Student: What chemical problem does this site on PhoB, the phosphate regulon transcriptional regulatory protein from Roseobacteraceae, pose for a nanobody?

Target: MYRILHVEDDDDIREICRISFDFAGLTDVVQCHDAFSALEVCDDHEPDLLLLDQMMPGMNGMELLAELRKKPAYQDVPAVFFSALSQESERDEMMRSGAIDIISKPFDPMTLGEKIWKFFET

Starting nanobody: QVQLQESGGGLVQAGGSLRLSCAASGNIRGLRLVGWYRQAPGKEREFVAAITRSGGTEYADSVKGRFTISRDNAKNTVYLQMNSLKPEDTAVYYCASLSREYWGQGTQVTVSS

Computed backbone of the complex, before any changes:
């Protein structure tokens, strides 16, 4: 069973994603409502994939990834950002931070699970 | 088992309103996520809006502030209220749930200038 750490501050988006994950059989998902709560639980969780919203109050997704990367268990965990940011320079910055992909917001919730599974198939 | 059927489309002048209905045969409370999609001639199908069983919503940027998705579990129906319609909203509108693998025939919305 693949393990996912999902960090998303919008309650509706977080619920939509949870439903999409459940439908796709991605059932070992820890969801956090901000970066600080993710840092509180990360030592007790060994995820196979990080799904991080970029635009969060307090600590954004790239900052959270940098903090997680300080931990040995997280050095090689693939990361994907959710982002409404559409400018090429902003996408380039997220990719340079170590993400393997970016999912644009708004996203199609009916196909989200298939997209996530593809990150595990390679 | 739930089947979904779209209705409520039609011809409307720009600036007008329509309400689409997505009627379920069966228990809509088992549908955790229902969405509206649209496809204009010669274009790819695009996401419009989604609603969860608890009432959480998500909208495409092109329709935010103009369209409202809602559900009425007593009537087994999901609605899409479309206000301030524009000619670019012209499309066939489909409803779907995570339990459906294909799109039905949909309902045509035509917005004249």
């Amino acid at each position: 069973m693949y393990r996912i750490l999902h960090v998303e501050d919008d309650d509706d988006i977080r619920e939509i994603c949870r439903i999409s994950f459940d439908f796709a059989g991605l059932t070992d998902v820890v969801q956090c409502h901000d970066a600080f709560s993710a840092l509180e639980v990360c030592d007790d969780h060994e995820p196979d994939l990080l799904l991080l919203d970029q635009m969060m109050p307090g600590m954004n997704g790239m900052e959270l990834l940098a903090e997680l990367r300080k931990k040995p268990a997280y050095q090689d965990v693939p990361a994907v950002f959710f982002s409404a940011l559409s400018q090429e320079s902003e996408r380039d910055e997220m990719m340079r931070s170590g993400a393997i992909d970016i999912i644009s917001k708004p996203f199609d919730p009916m196909t989200l699970g298939e997209k996530i599974w593809k990150f595990f198939e390679t | 088992q739930v089947q979904l059927q779209e209705s409520g489309g039609g011809l409307v002048q720009a600036g007008g309103s329509l309400r689409l209905s997505c009627a379920a045969s069966g228990n809509i409370r088992g549908l955790r996520l229902v969405g509206w999609y649209r496809q204009a001639p010669g274009k790819e199908r695009e996401f419009v809006a989604a609603i969860t069983r608890s009432g959480g919503t998500e909208y495409a940027d092109s329709v935010k502030g103009r369209f409202t998705i809602s559900r009425d579990n007593a009537k087994n129906t999901v609605y899409l209220q479309m206000n301030s319609l524009k000619p670019e909203d012209t499309a066939v509108y489909y409803c779907a749930s995570l339990s459906r693998e294909y799109w039905g025939q949909g309902t045509q919305v035509t917005v004249s200038s």

Tutor: Hydrophobic and acidic groups lie side by side, and a binder must cover the first without stranding the second. The target offers helical Ile16, Ile19 and Phe23 and loop residues Pro109 and Met110, amid Asp12, Glu15, Asp22 and Asp108. All structures and outcomes here are computational predictions, judged at the interface rather than measured. Numbering is sequential, and every replacement is in the binder.

Student: What does S54K in CDR2 do?

Tutor: It is predicted to be beneficial, and gives the new working design. Ser54 hydrogen-bonds to target Glu15, whereas lysine lies against it, perhaps helped by opposite charge. Binder Glu58 also gains contact with target Pro106.

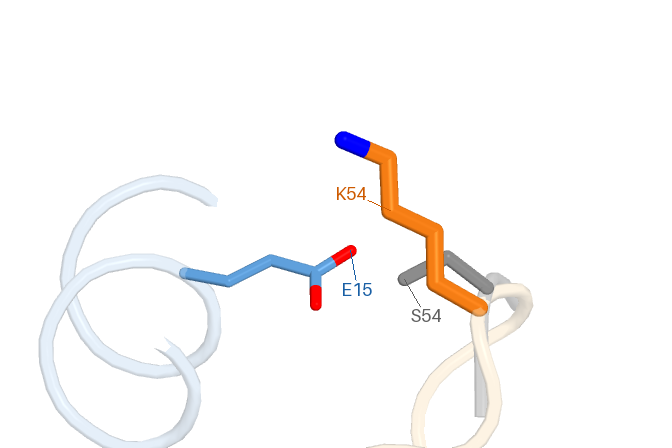
S54K beside Glu15, with the old side chain gray, the new one orange and target residues blue. Dashes in these pictures mark polar contacts in a single prediction; only those that persist from model to model count as bonds in the text.

Student: And R32Y in CDR1 with S99M in CDR3?

Tutor: The pair is far inferior by the score and is dropped. Arg32 touches target Ile19 and forms a salt bridge with Asp22, while Ser99 grazes target Phe23. The variant cannot be placed reliably. Losing the bridge may matter, but neither replacement is isolated.

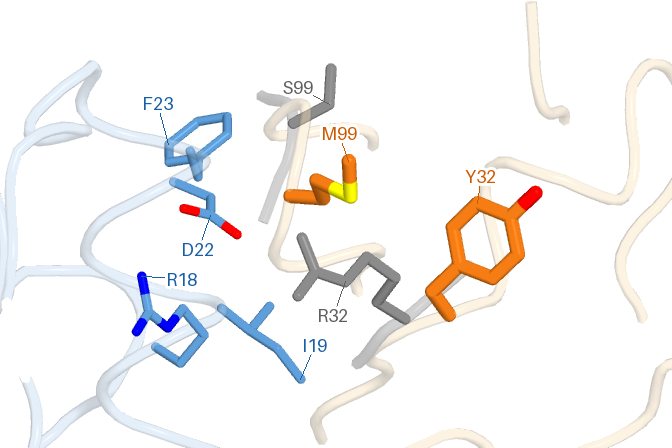
R32Y and S99M overlaid on the earlier pose, near target Arg18, Ile19, Asp22 and Phe23.

Student: What about G56D in CDR2 with S99V?

Tutor: These are predicted to be strongly deleterious, leaving no dependable binding geometry. Gly56 sits by target Asp12, which could repel an aspartate, although valine beside Phe23 may contribute.

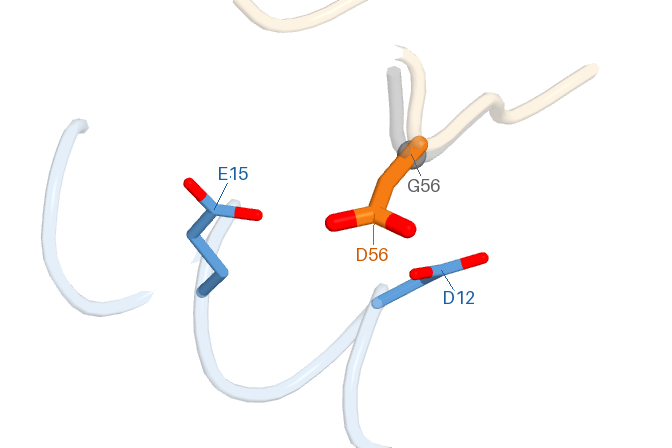
G56D overlaid on the earlier pose, near target Asp12 and Glu15.

Student: Suppose the step is G56Y with L98H in CDR3?

Tutor: That is inferior by the score. Tyrosine reaches target Asp12 and Glu15, but histidine keeps only Phe23 of Leu98's hydrophobic partners, losing Ile19 and Met110. Despite gains elsewhere, binder Thr52 loses its hydrogen bond to Glu15. Either replacement could be responsible.

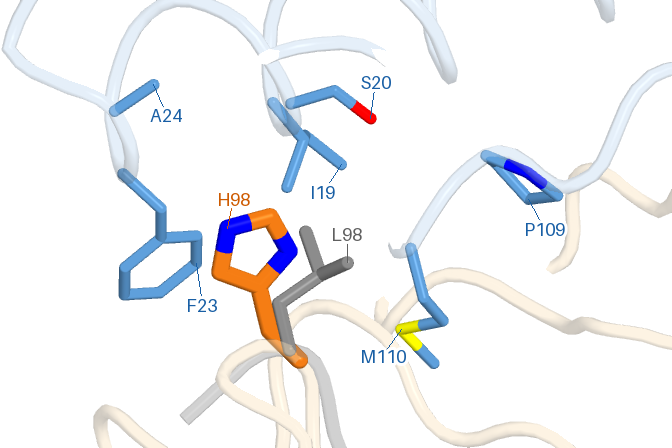
L98H near target Ile19, Phe23 and Met110.

Student: How does L33F in CDR1 fare?

Tutor: The prediction is strongly deleterious. Leu33 nestles among target Ile16, Ile19 and Pro109, and with phenylalanine no reliable complex emerges. The ring is probably too bulky.

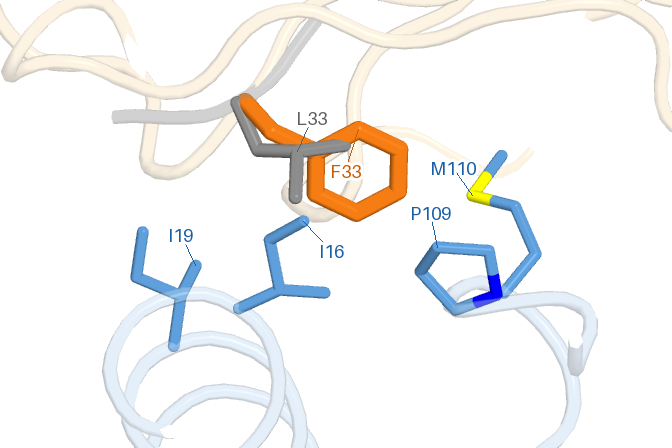
L33F overlaid on the earlier pose, among target Ile16, Ile19, Pro109 and Met110.

Student: And Y59M in CDR2 with L98V?

Tutor: Together they are superior by the score, and both join the working design. Position 59 only brushes target Pro106 either way, and valine retains Ile19, Phe23 and Met110. Binder Leu33 gains Met110, Ser99 gains Phe23, and Arg100 hydrogen-bonds to the Met110 backbone. The shorter side chain may let its neighbors approach, but the credit is shared.

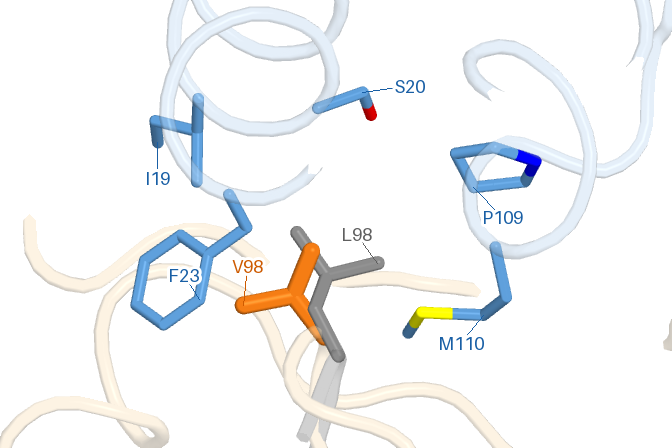
L98V near target Ile19, Phe23 and Met110.

Student: What happens with L33S and R100N in CDR3?

Tutor: This step is far inferior by the score, and the variant's placement is uncertain. Serine gives up leucine's hydrophobic bulk, while asparagine lacks the charge for Arg100's salt bridge with target Glu114 and may not reach Met110. Either loss could matter.

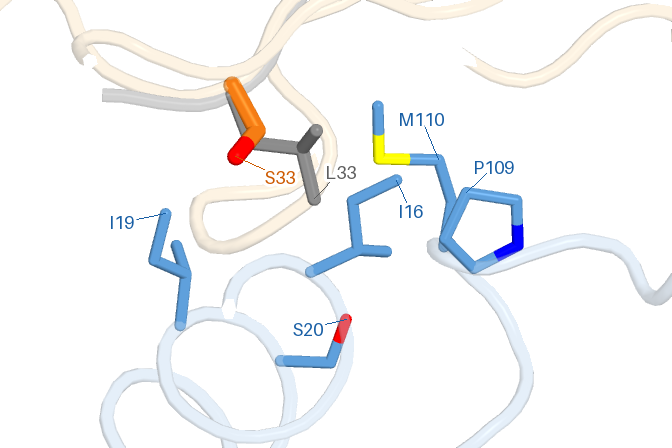
L33S overlaid on the earlier pose, among target Ile16, Ile19, Pro109 and Met110.

Student: What about G56A alone?

Tutor: It is predicted to be beneficial and is kept. Glycine hardly reaches target Asp12 and Glu15, but alanine rests against both, and binder Thr57 gains a backbone hydrogen bond to Asp12. A methyl group seems to fill the gap without adding charge.

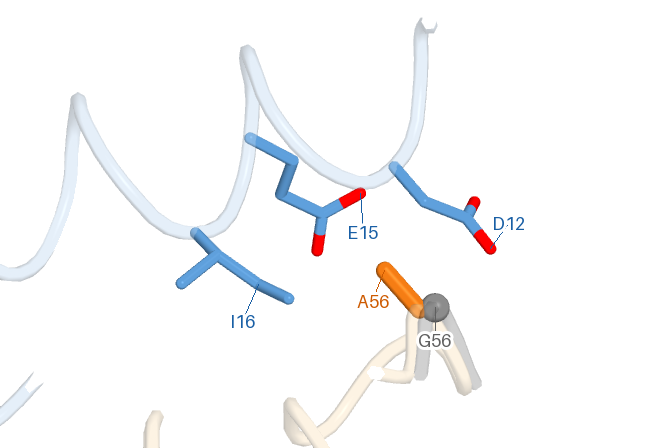
G56A beside target Asp12, Glu15 and Ile16.

Student: And reverting with M59Y while adding S99N?

Tutor: The result is inferior by the score, so neither stays. Position 59 still just skims target Pro106. Asparagine keeps serine's contact with Phe23 and adds a hydrogen bond to its backbone, but the Thr57 and Arg100 hydrogen bonds disappear, possibly outweighing that gain.

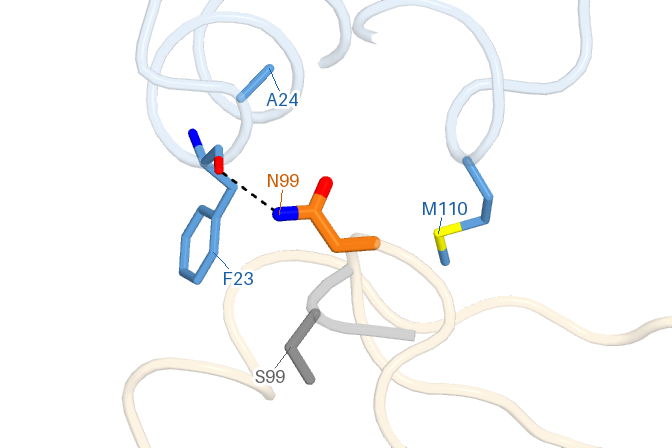
S99N near target Phe23, Ala24 and Met110.

Student: Does I28T in CDR1 matter?

Tutor: It is predicted to be neutral and is not adopted. Neither side chain touches the target consistently, and contacts shift elsewhere with little net effect.

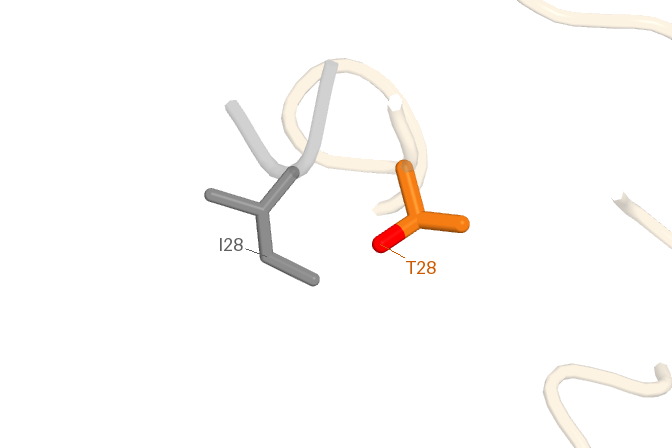
I28T, with no target residue close enough to draw.

Student: And V34I, also in CDR1?

Tutor: The score is essentially unchanged, so valine stays. Both side chains only graze target Met110, leaving the extra carbon little to do.

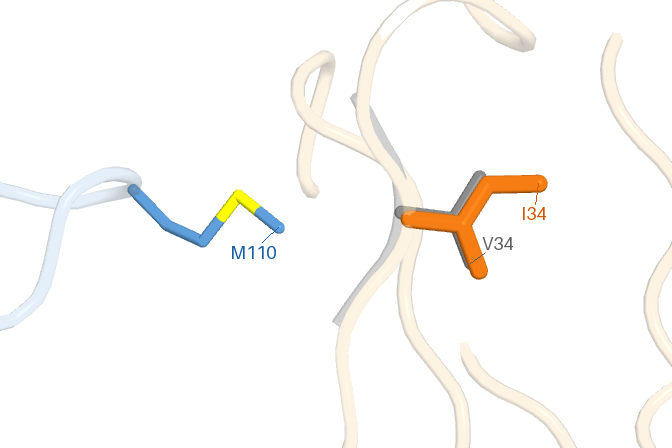
V34I near target Met110.

Student: What comes of A50D in CDR2 with V98L?

Tutor: A strongly deleterious effect is predicted, with no trustworthy arrangement of the complex. Leu98 has already been accommodated against target Ile19, Phe23 and Met110. Suspicion therefore falls on the charge replacing Ala50 beside nonpolar target Pro109, though that is an inference.

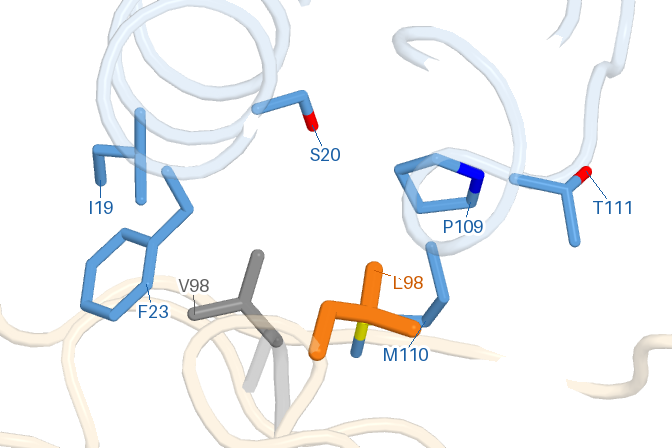
V98L overlaid on the earlier pose, near target Ile19, Phe23 and Met110.

Student: How about V34L with K54Y?

Tutor: They are far inferior by the score, and no reliable placement is found. Tyrosine removes the positive charge beside target Glu15, and leucine changes the branching at a position marginal to Met110. Their effects cannot be separated.

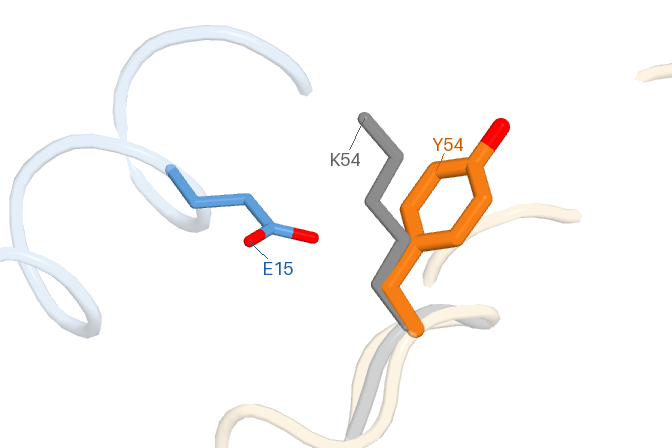
K54Y overlaid on the earlier pose, beside target Glu15.

Student: And T52F in CDR2?

Tutor: This is predicted to be strongly deleterious. Thr52 hydrogen-bonds to target Glu15 while fitting against Ile16 and Ile19. Phenylalanine lacks the hydroxyl and needs more room, which may explain why the complex becomes uncertain.

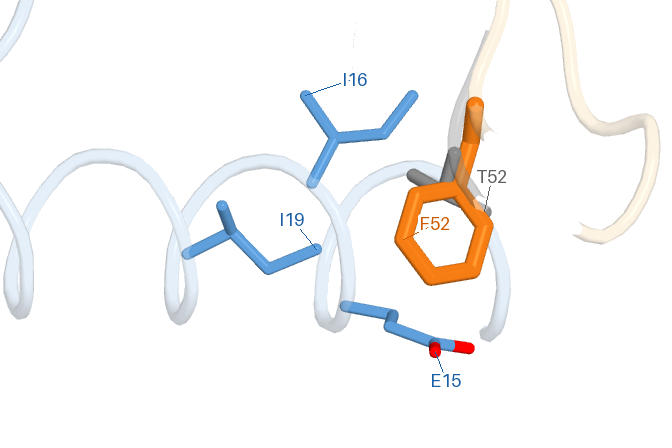
T52F near target Glu15, Ile16 and Ile19.

Student: What does V98A do?

Tutor: It comes out neutral in the prediction, and valine remains. Alanine keeps target Phe23 but loses Ile19 and Met110, and binder Arg100 loses its hydrogen bond. New contacts, from binder Phe47 to Phe107 and Ala56 to Ile16, may compensate.

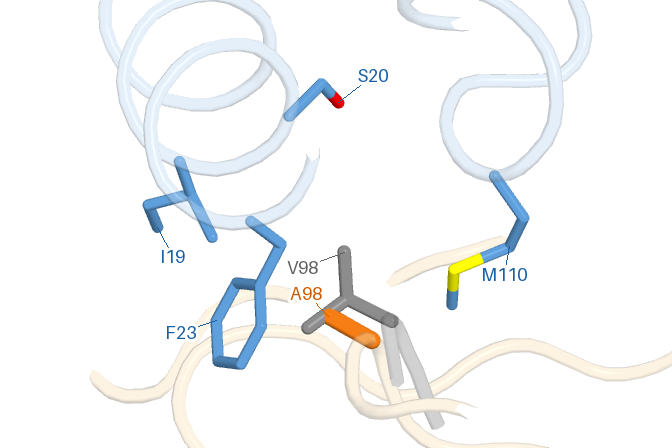
V98A near target Ile19, Phe23 and Met110.

Student: And E58L in CDR2 with S97G in CDR3?

Tutor: The combination is superior by the score and becomes the working design. Glu58 touches target Pro106 and hydrogen-bonds to the Phe107 backbone. Leucine instead lies against Phe107 and Pro109, plausibly a better match for those nonpolar rings. Position 97 stays marginal to Met110, while binder Arg32 gains Phe23 and Arg100 loses its hydrogen bond. Neither replacement earns sole credit.

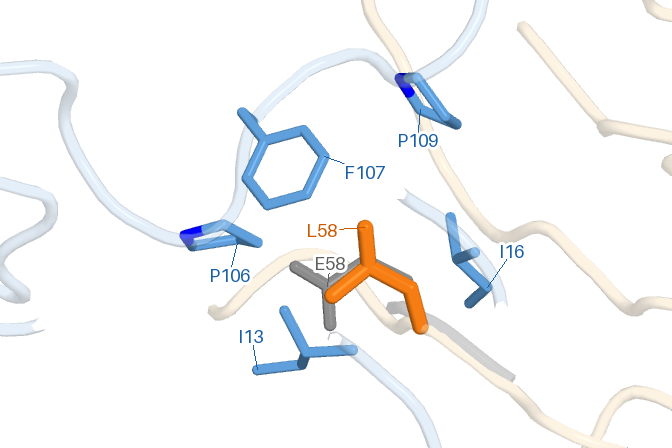
E58L near target Pro106, Phe107 and Pro109.

Student: What about V98I?

Tutor: It is predicted to be neutral, so it is not kept. Isoleucine covers target Phe23 and Met110 just as valine does, while binder Arg32 loses Phe23.

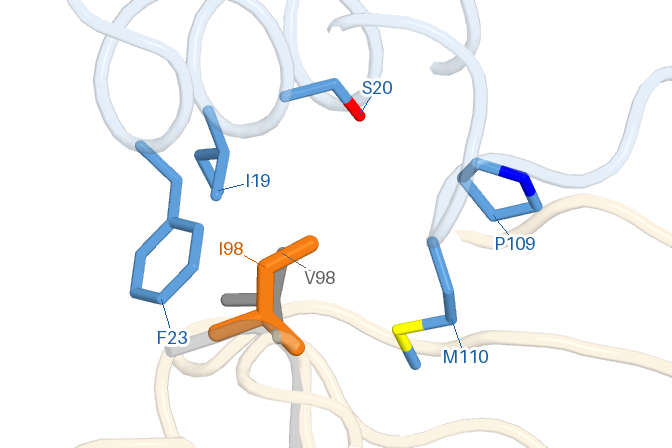
V98I near target Ile19, Phe23 and Met110.

Student: Which design is best overall?

Tutor: The one carrying S54K, G56A, E58L, Y59M, S97G and L98V. It is far superior to the start by the score, and its interface is confidently predicted.

Final nanobody: QVQLQESGGGLVQAGGSLRLSCAASGNIRGLRLVGWYRQAPGKEREFVAAITRKGATLMADSVKGRFTISRDNAKNTVYLQMNSLKPEDTAVYYCAGVSREYWGQGTQVTVSS

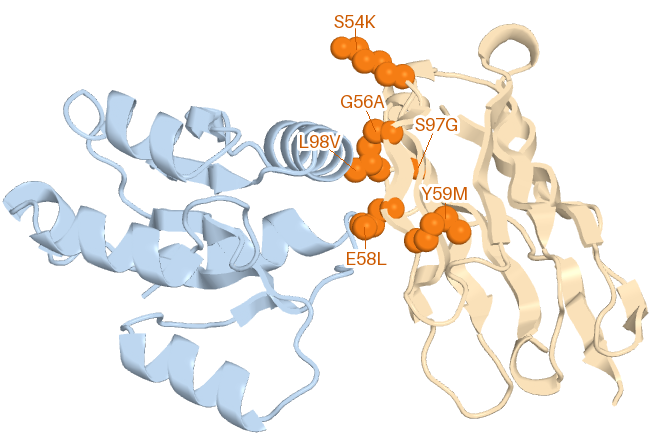
The final complex, with the target pale blue, the binder pale orange and side chains that differ from the start as orange spheres.

Student: So what does this target want from a binder?

Tutor: The predictions favor modest aliphatic side chains over its hydrophobic surface. Binder Leu33 meets Ile16, Ile19, Pro109 and Met110, and Leu58 meets Phe107 and Pro109. Position 98, by Phe23, accepts alanine, valine or isoleucine about equally.

For the target's acids, they favor binder Arg32 at Asp22, Thr52 and Lys54 at Glu15, and small Ala56 with the Thr57 backbone at Asp12. In the binder's framework, Tyr37 hydrogen-bonds to Asp108, Phe47 covers Pro109 and Asp61 touches Pro106, though none of the three is varied.

The clearest things to avoid are aromatic rings at binder positions 33 and 52. On evidence from paired replacements only, the predictions also discourage aspartate at 50 or 56, serine at 33, and removing the positive charges at 32, 54 or 100.